Antibody variants against the UPF0215 protein NEQ431

Our target was the UPF0215 protein NEQ431 from Nanoarchaeum equitans: MKKFARFIGIDDGYFVRNVHKKTKLIGAITKHTILDGVLSREITIDGDDVSEKIIDMIKNSNHYYQIRGIILYGITFAGFNIADVELIYKNLGLPIIIVMERPPKDIFYKAIEKYKPNGIELIKKAGPIYKTKTPFGYTYYQVYGIDKDTASNIINNLAIVSKIPEPARVAHMIARGVTKGDSSKPRAGGDSNPGPAG

We started from this antibody Fv, with its heavy chain (HC) and light chain (LC) each numbered sequentially: VH: QVQLQESGPGLVKPSETLSLTCTVSGGSITDYYVHWVRQAPGKGLEWLGYIYFTGDTEYNTPFTSRLTISVDTSKNQFSLKLSSVTAADTAVYYCARDEETKEYGSGWIFEGYFDYWGQGTLVTVSS VL: EIVLTQSPDFQSVTPKEKVTITCRASQSIGSYIHWYQQKPDQSPKLLIKYASESTSGIPSRFSGSGSGTDFTLTINSLEAEDAATYYCQQFNSEPYTFGQGTKLEIK

Predicted starting complex, target first:
């Protein structure tokens, strides 16, 4: 992959379930690993609007035809607002890489079956989970509209601070910064992450 | 530094309610889960349940009818009540912290490991 | 319910030796196993997370490995202070369960 390719990383902001109704959706556009633009929308906590918001945010940006791919920080946003990779790909014509630190636990799938049963089909569309070794450990990923080996190369070229590629990592930091007022990073050894629900 | 400390009566009569608190100091309870784990004398560890700071709970199956876990955010305190106790409920009771994490994105779930534990408090169920 | 079976239940060990403790899960749990050390009259202490990830402040002589159903905690050069009971714990599926424990004593 060339150092100057643009990618958009996508993540959602901080929220408190049963208190907030919406949170931010952030797109961080990088030229290689250098931040080049930031896009934002609002999405509904545990809603169904993330795919349409991703499409709208990218399609109506000044960067649309320069972006070479989309890096999603997981398939779920604002709780159980689940991305439809097929719909996003059809509307944008951009390859999609979903990145995560670990494969989901069984309790995650049980929660989807209970609280968002229509989400199972969206998860199936994202296909199998692969892993790739980075200097920071194994990164787990799924692909849509791109082969797994090309995606592995992209991840490794963009994972310069952690095993999460810079576009997604920066989107996460911005999303927390604008919603919680502080992007809060774990220390070495780390102790801060969004958590599960019962 | 975050510290957890259990407190409550060390002796409870059979058929009564065991009631404990876990006080968190040196940090916020926001975005964390608190689990209760017990250990009968000379025995291993048994998970009882957890509570998220918003009040969401899950209980281990044998305890669902007897266990109530709650939170008072104004006091940074979590509470455990176990009703209808017997001698089998004699144990050291621990509260333990678990970080909130993202799973598969923003699917809210916990890390599943306990980085901070209280010192534990022995509760003896005896007439 | 996922049952975690540790082996051995008890081991008398000599300082400087390599010690291996195993944990077998009754079904696949990926890498969702954690290891704790508990010294007498103390709270458990996290050693290894996610089968093999190190924890800040834990000596490098402690390491973990495995995936699926078979997991190992290794102490590469035992020290006297490592006499304790060791527990594995899974968090893949509710209820969250612990192994029965492995007690290490120093000869």
């Amino acid at each position: 992959m060339k150092k100057f390719a643009r990618f958009i990383g996508i993540d959602d902001g901080y929220f408190v379930r049963n208190v907030h109704k919406k949170t931010k959706l952030i797109g961080a556009i990088t030229k290689h690993t250098i931040l080049d633009g930031v896009l934002s929308r609002e999405i509904t906590i545990d809603g169904d609007d993330v795919s349409e918001k991703i499409i709208d945010m990218i399609k109506n940006s000044n960067h649309y035809y320069q972006i070479r791919g989309i890096i999603l920080y997981g398939i779920t946003f604002a709780g159980f607002n689940i991305a439809d990779v097929e719909l996003i790909y059809k509307n944008l014509g951009l390859p999609i890489i979903i990145v995560m630190e670990r494969p989901p636990k069984d309790i995650f799938y049980k929660a989807i079956e209970k609280y968002k049963p229509n989400g199972i089909e969206l998860i199936k569309k994202a296909g199998p989970i692969y892993k790739t070794k980075t200097p920071f450990g194994y990164t787990y990923y799924q692909v849509y509209g791109i082969d797994k080996d090309t995606a592995s190369n992209i991840i490794n070229n963009l994972a310069i601070v952690s095993k999460i590629p810079e576009p997604a990592r920066v989107a996460h930091m911005i999303a927390r910064g604008v919603t919680k007022g502080d992007s809060s990073k774990p220390r070495a050894g780390g102790d801060s992450n969004p958590g599960p629900a019962g | 530094q975050v510290q957890l400390q259990e407190s409550g009566p060390g002796l409870v009569k059979p058929s009564e309610t065991l009631s404990l608190t876990c006080t968190v100091s040196g940090g916020s309870i926001t975005d964390y889960y608190v689990h209760w784990v017990r250990q009968a004398p000379g025995k291993g560890l048994e998970w009882l349940g957890y509570i998220y700071f918003t009040g969401d709970t899950e209980y281990n199956t044998p305890f669902t009818s007897r266990l109530t876990i709650s939170v008072d955010t104004s006091k940074n305190q979590f509470s455990l009540k176990l009703s209808s106790v017997t001698a089998a409920d004699t144990a050291v009771y621990y509260c333990a912290r678990d970080e909130e994490t993202k799973e598969y994105g923003s699917g809210w779930i916990f890390e599943g490991y306990f980085d901070y534990w209280g010192q534990g408090t022995l509760v003896t169920v005896s007439s | 319910e996922i049952v975690l079976t540790q082996s051995p239940d008890f081991q008398s060990v000599t300082p400087k030796e390599k010690v291996t403790i195993t944990c077998r899960a009754s079904q696949s749990i990926g890498s969702y196993i954690h290891w704790y050390q508990q010294k007498p009259d103390q709270s458990p202490k996290l050693l290894i997370k996610y089968a093999s990830e190190s924890t800040s402040g834990i000596p490098s002589r402690f390491s973990g490995s495995g995936s699926g159903t078979d997991f190992t905690l290794t102490i590469n050069s035992l020290e006297a202070e490592d006499a304790a009971t060791y527990y594995c714990q899974q968090f893949n599926s509710e209820p969250y369960t612990f192994g029965q424990g492995t007690k290490l004593e120093i000869k």

Every structure and every effect on binding described here was predicted by computation, and none was measured.

The first mutant, LC F91M, ranked about the same as the starting design, which remained the baseline. The phenylalanine, in CDR-L3, had only grazed target K105 and I107, so there was little direct contact to lose. With methionine, the complex could not be modelled with confidence, which left the role of the new side chain unknown.

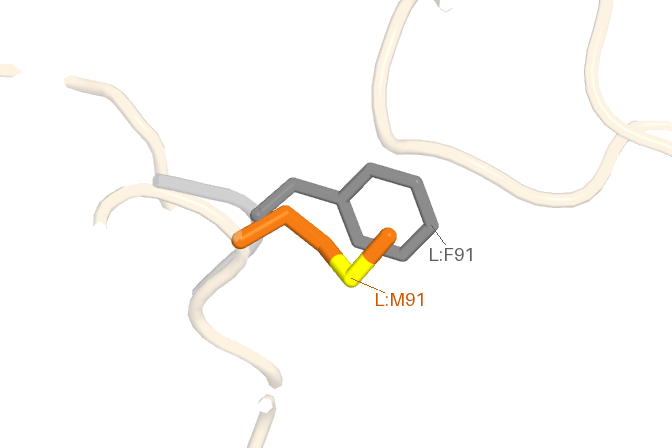
LC F91M is shown with the old side chain in gray and the new one in orange, while target residues, blue in other close-ups, are too distant to be drawn. Dashes in these pictures mark polar contacts in a single prediction; the discussion ignores those that don't recur across predictions.

HC I109M, in CDR-H3, also left the ranking essentially unchanged, and it was not kept. The isoleucine had rested against target I107 and F108, a natural hydrophobic pairing. The methionine lay against target R102 instead, with the antibody in a different pose. The tie therefore did not show that methionine could fill the isoleucine's place.

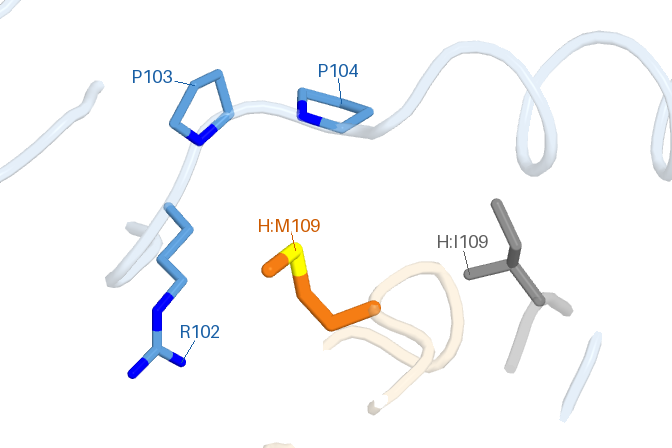
HC I109M is shown near target R102, P103 and P104, with the old binder laid onto the new pose.

Back in CDR-L3, LC F91A ranked level with the baseline and was set aside. Like the phenylalanine, the alanine only brushed target K105 and I107. The pose shifted, and among the changes HC D56 gained a hydrogen bond to target Y115, while LC S93 lost one to target D106. The large ring seemed dispensable, although simply removing it brought no benefit.

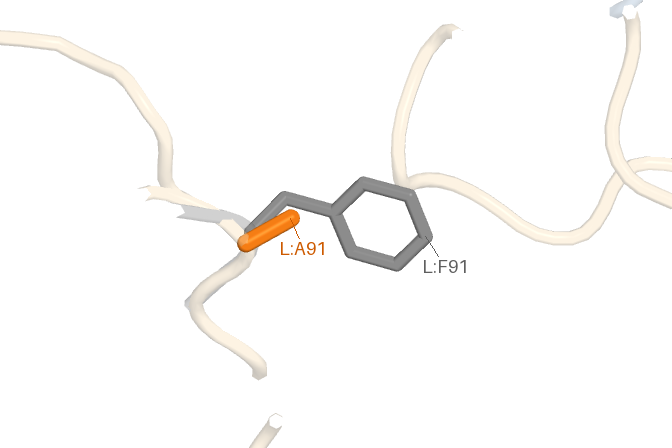
LC F91A is shown, with no target residue near enough to be drawn.

At the same position, LC F91S ranked better and became the baseline. The serine, too, made only glancing contact with target K105 and I107. In a shifted pose, however, HC W108 reached target A111, LC E94 met target I107, and the backbone of HC E111 formed a hydrogen bond to target K105. In exchange, HC E103 lost its packing on target P104 and K105 and its salt bridge to the latter. Since alanine had not helped, small size alone was an unlikely explanation. Perhaps a small polar side chain let the neighbouring loops settle differently.

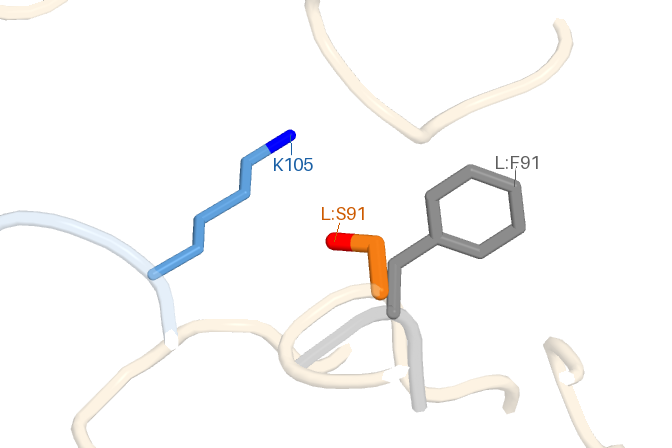
LC F91S is shown beside target K105.

The double mutant HC K102Y + LC E94K ranked worse, and both edits were dropped. HC K102, in CDR-H3, had formed salt bridges with target D11 and D12, besides lying against target Y73 and hydrogen bonding to its backbone. LC E94, in CDR-L3, had touched target I107. The mutant gave no reliable pose. Taking a positive charge away from two aspartates was a plausible cost, but neither edit was tested alone, so the blame could not be assigned.

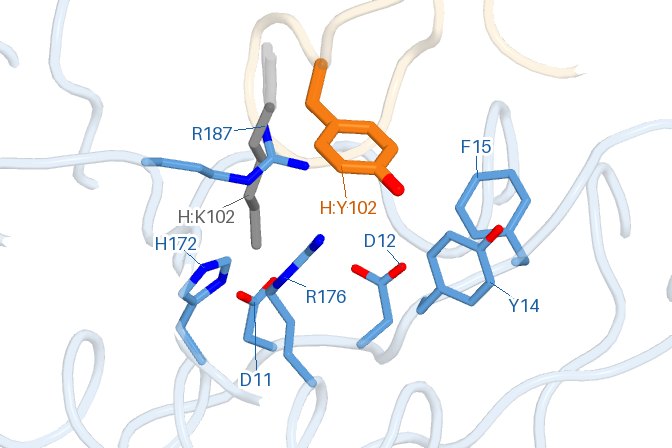
HC K102Y is shown among target residues including D11, D12, Y14 and F15.

With LC Y32F, in CDR-L1, the design ranked far worse, so the tyrosine stayed. It had lain against target R102 and K105 and donated a hydrogen bond to the backbone of target P103. Phenylalanine kept the ring but lacked the hydroxyl, which suggested that a purely nonpolar group suited this polar site poorly. No dependable model of the mutant complex was available to check that idea.

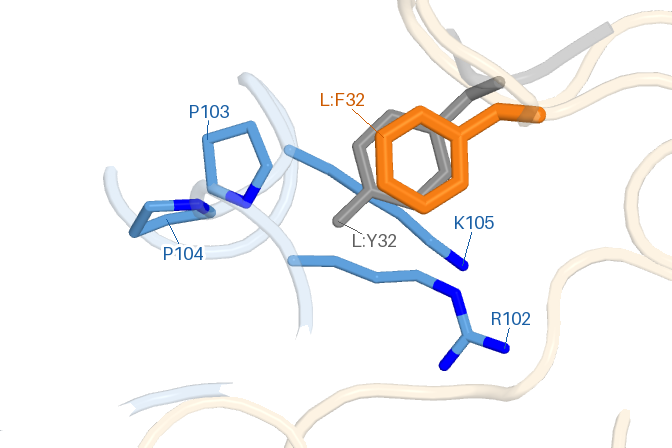
LC Y32F is shown with target R102, P103, P104 and K105.

Glutamine at that position, LC Y32Q, ranked worse than the baseline and was not kept either. It could in principle form hydrogen bonds, but it had no flat ring to lay against the long side chains of target R102 and K105. Its placement was uncertain, so we could say only that being polar did not make it an adequate substitute.

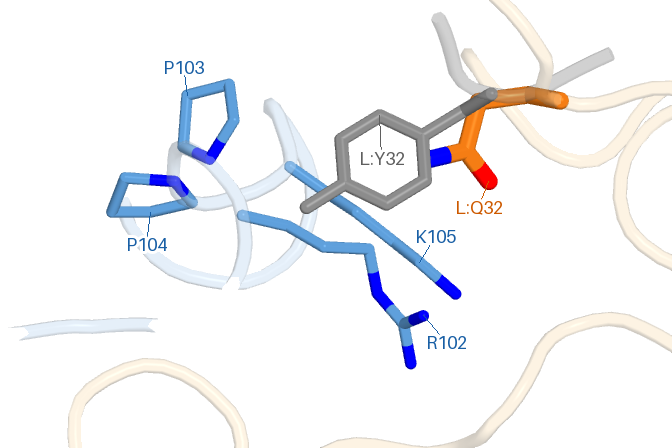
LC Y32Q is shown beside the target stretch from R102 to K105.

The pair LC T55F + LC E94W ranked far better, and both edits joined LC F91S in the baseline. In CDR-L2, the threonine had made no consistent contact, whereas the phenylalanine lay on target G189, where the lack of a side chain could let a ring approach the backbone. In CDR-L3, tryptophan met target I107 as glutamate had, but offered it a broad hydrophobic face in place of a charge. The pose also shifted, restoring the salt bridge from HC E103 to target K105 and adding a backbone hydrogen bond between HC Y104 and target I75. Either ring, or both, might have driven the gain in predicted binding.

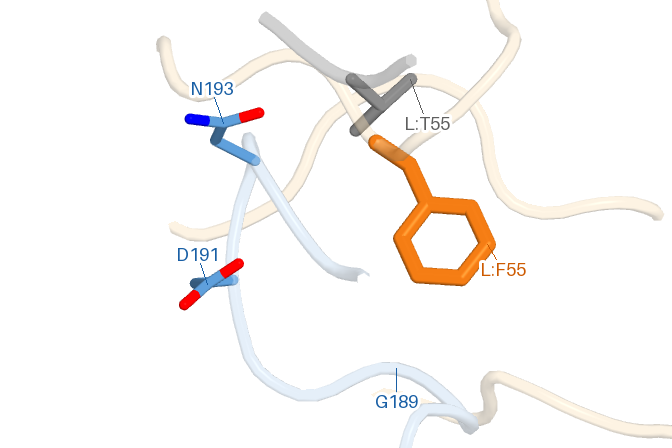
LC T55F is shown with target G189, D191 and N193.

One residue further along CDR-L2, LC S56V made no real difference to the ranking and was left out. The serine had skimmed target D191 and S192, and the valine skimmed target A188 and G189. As the pose shifted, HC D56 gained a salt bridge to target K114, while those from HC E99 to target K185 and from HC K102 to target D11 disappeared. The gains and losses may have cancelled.

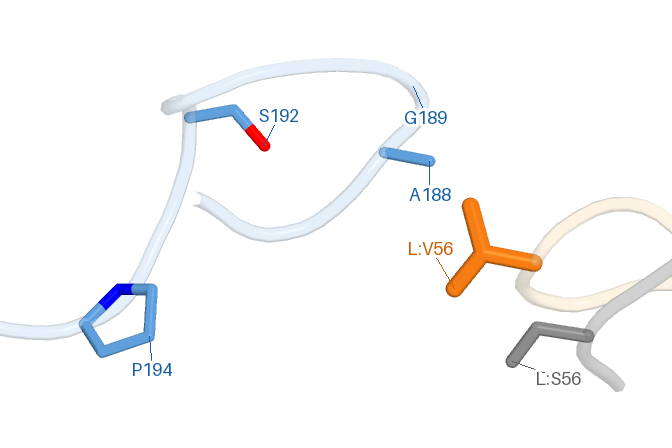
LC S56V is shown with target A188, G189, S192 and P194.

The larger LC S56L likewise ranked alongside the baseline, which stood. Leucine did settle against target G190 and D191, and HC Y52, F53 and T54 gained contact with target R17. But the neighbouring LC F55 came off target G189, and HC K102 lost its salt bridge to target D12. A closer fit at the edited residue was thus no guarantee of a better interface overall.

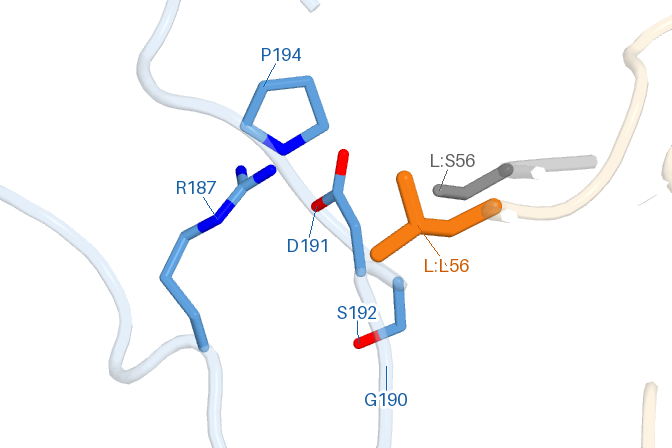
LC S56L is shown among target residues including R187, G190 and D191.

In CDR-H2, HC F53H ranked better and was carried forward. The phenylalanine had packed against target V16, while the smaller, more polar histidine made only light contact with target V16 and R17. That local change did not explain the improvement. Elsewhere, HC S106 gained contact with target F15 and a hydrogen bond to the backbone of target A78, and HC D115 reached target A188, so the benefit may have been indirect.

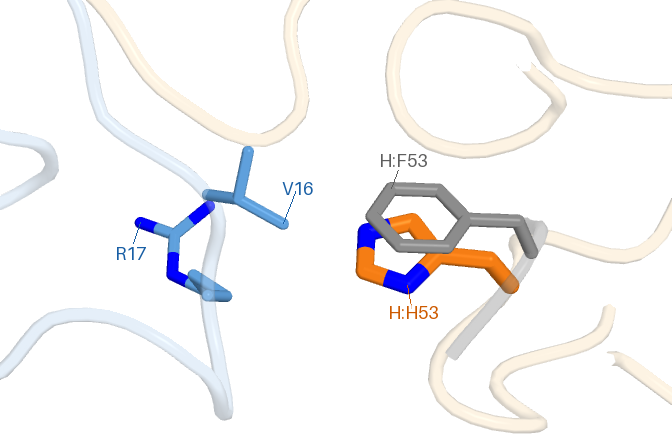
HC F53H is shown beside target V16 and R17.

Against this new baseline, LC Y32D ranked about the same and was not adopted. Aspartate stayed against target K105 but gave up the tyrosine's contact with target R102 and its hydrogen bond to target P103. The pose shifted, bringing HC Q1 and V2 to target G198 and breaking the salt bridges from HC K102 to target D11 and D12. A negative charge near basic residues might have compensated in a way that phenylalanine and glutamine could not, though those two were tested on an earlier baseline.

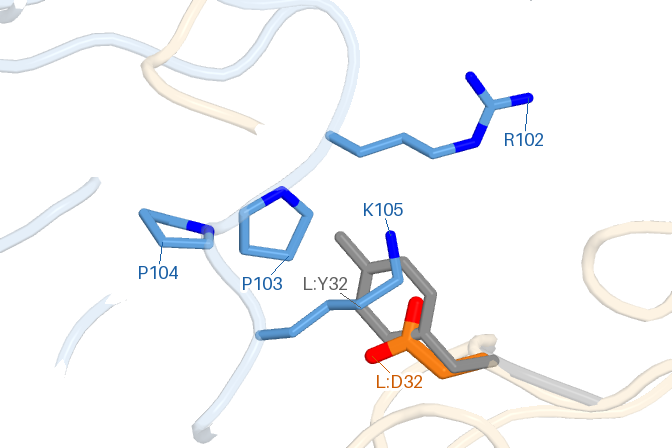
LC Y32D is shown with target R102, P103, P104 and K105.

The combination HC G107I + LC N92W ranked far worse and was discarded. The CDR-H3 glycine had sat lightly beside target F15, R17, G79 and F80. The isoleucine instead lay on target M100, P104 and F108, a surface that HC Y104 used in the baseline, and HC Y104 lost its packing on target I75. In CDR-L3, tryptophan preserved the asparagine's backbone pairing with target D106 and I107 and added packing on target K105 and D106, but lost a further hydrogen bond to the D106 backbone. A branched side chain in place of glycine may have distorted CDR-H3, although the effects of the two edits could not be separated.

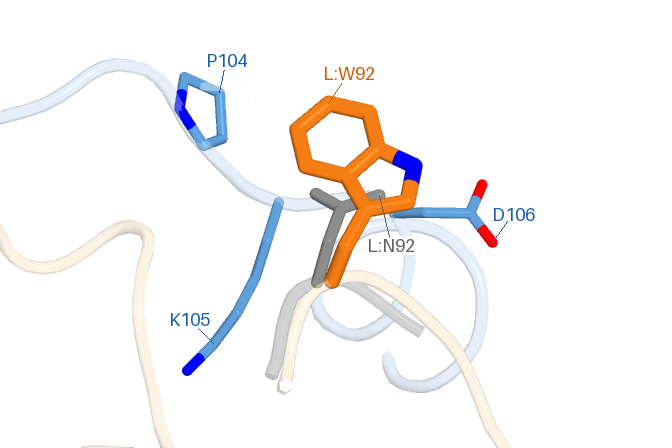
LC N92W is shown with target P104, K105 and D106.

HC Y104V, in CDR-H3, ranked on a par with the baseline, and the tyrosine was retained. It had nestled among target G74, I75, M100, P104 and F108, hydrogen bonding to target Q142 and pairing its backbone with target I75 and T76. The valine, in a different pose, lay against target Y73 and H172, with a backbone hydrogen bond to target E101. The contacts did not explain why so large a change cost so little.

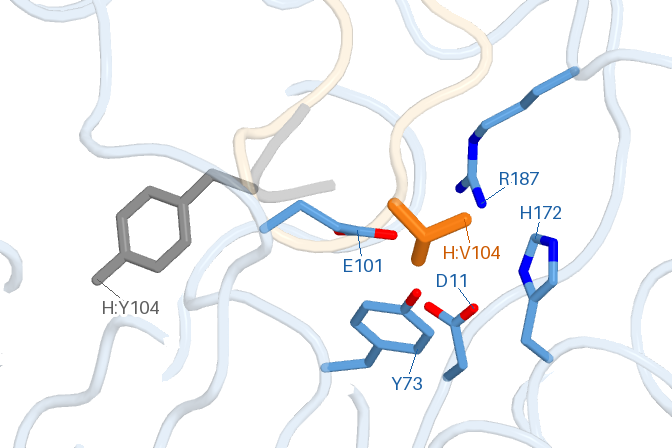
HC Y104V is shown near target D11, Y73, E101, H172 and R187, with the old binder laid onto the new pose.

The best design of the series was HC F53H + LC T55F + LC F91S + LC E94W, which ranked far better than the start and had a confidently predicted interface: VH: QVQLQESGPGLVKPSETLSLTCTVSGGSITDYYVHWVRQAPGKGLEWLGYIYHTGDTEYNTPFTSRLTISVDTSKNQFSLKLSSVTAADTAVYYCARDEETKEYGSGWIFEGYFDYWGQGTLVTVSS VL: EIVLTQSPDFQSVTPKEKVTITCRASQSIGSYIHWYQQKPDQSPKLLIKYASESFSGIPSRFSGSGSGTDFTLTINSLEAEDAATYYCQQSNSWPYTFGQGTKLEIK

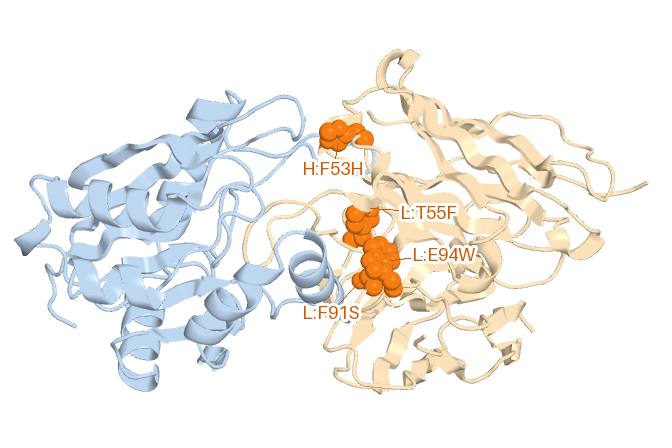
The whole final complex is shown with the target in pale blue, the binder in pale orange and the side chains that differ from the start as orange spheres.

So what did this target want from a binder? The predictions favored an interface centred on CDR-H3, with a positive HC K102 facing target D11 and D12, HC Y104 and S106 hydrogen bonding along the target loop from I75 to A78, and hydrophobic HC W108, I109 and F110 on target F80, F108 and I107, respectively. Substitutions at HC 104 and 109 held their rank only in different poses. Around that core, the predictions favored serine at LC 91, histidine at HC 53 and, as a pair, aromatic rings at LC 55 and 94 against target G189 and I107. At LC 32, beside target R102 and K105, they favored tyrosine and tolerated aspartate.

The changes to avoid were phenylalanine or glutamine at LC 32, and the pairs HC K102Y + LC E94K and HC G107I + LC N92W. Extra hydrophobic bulk at LC 56 brought no predicted gain.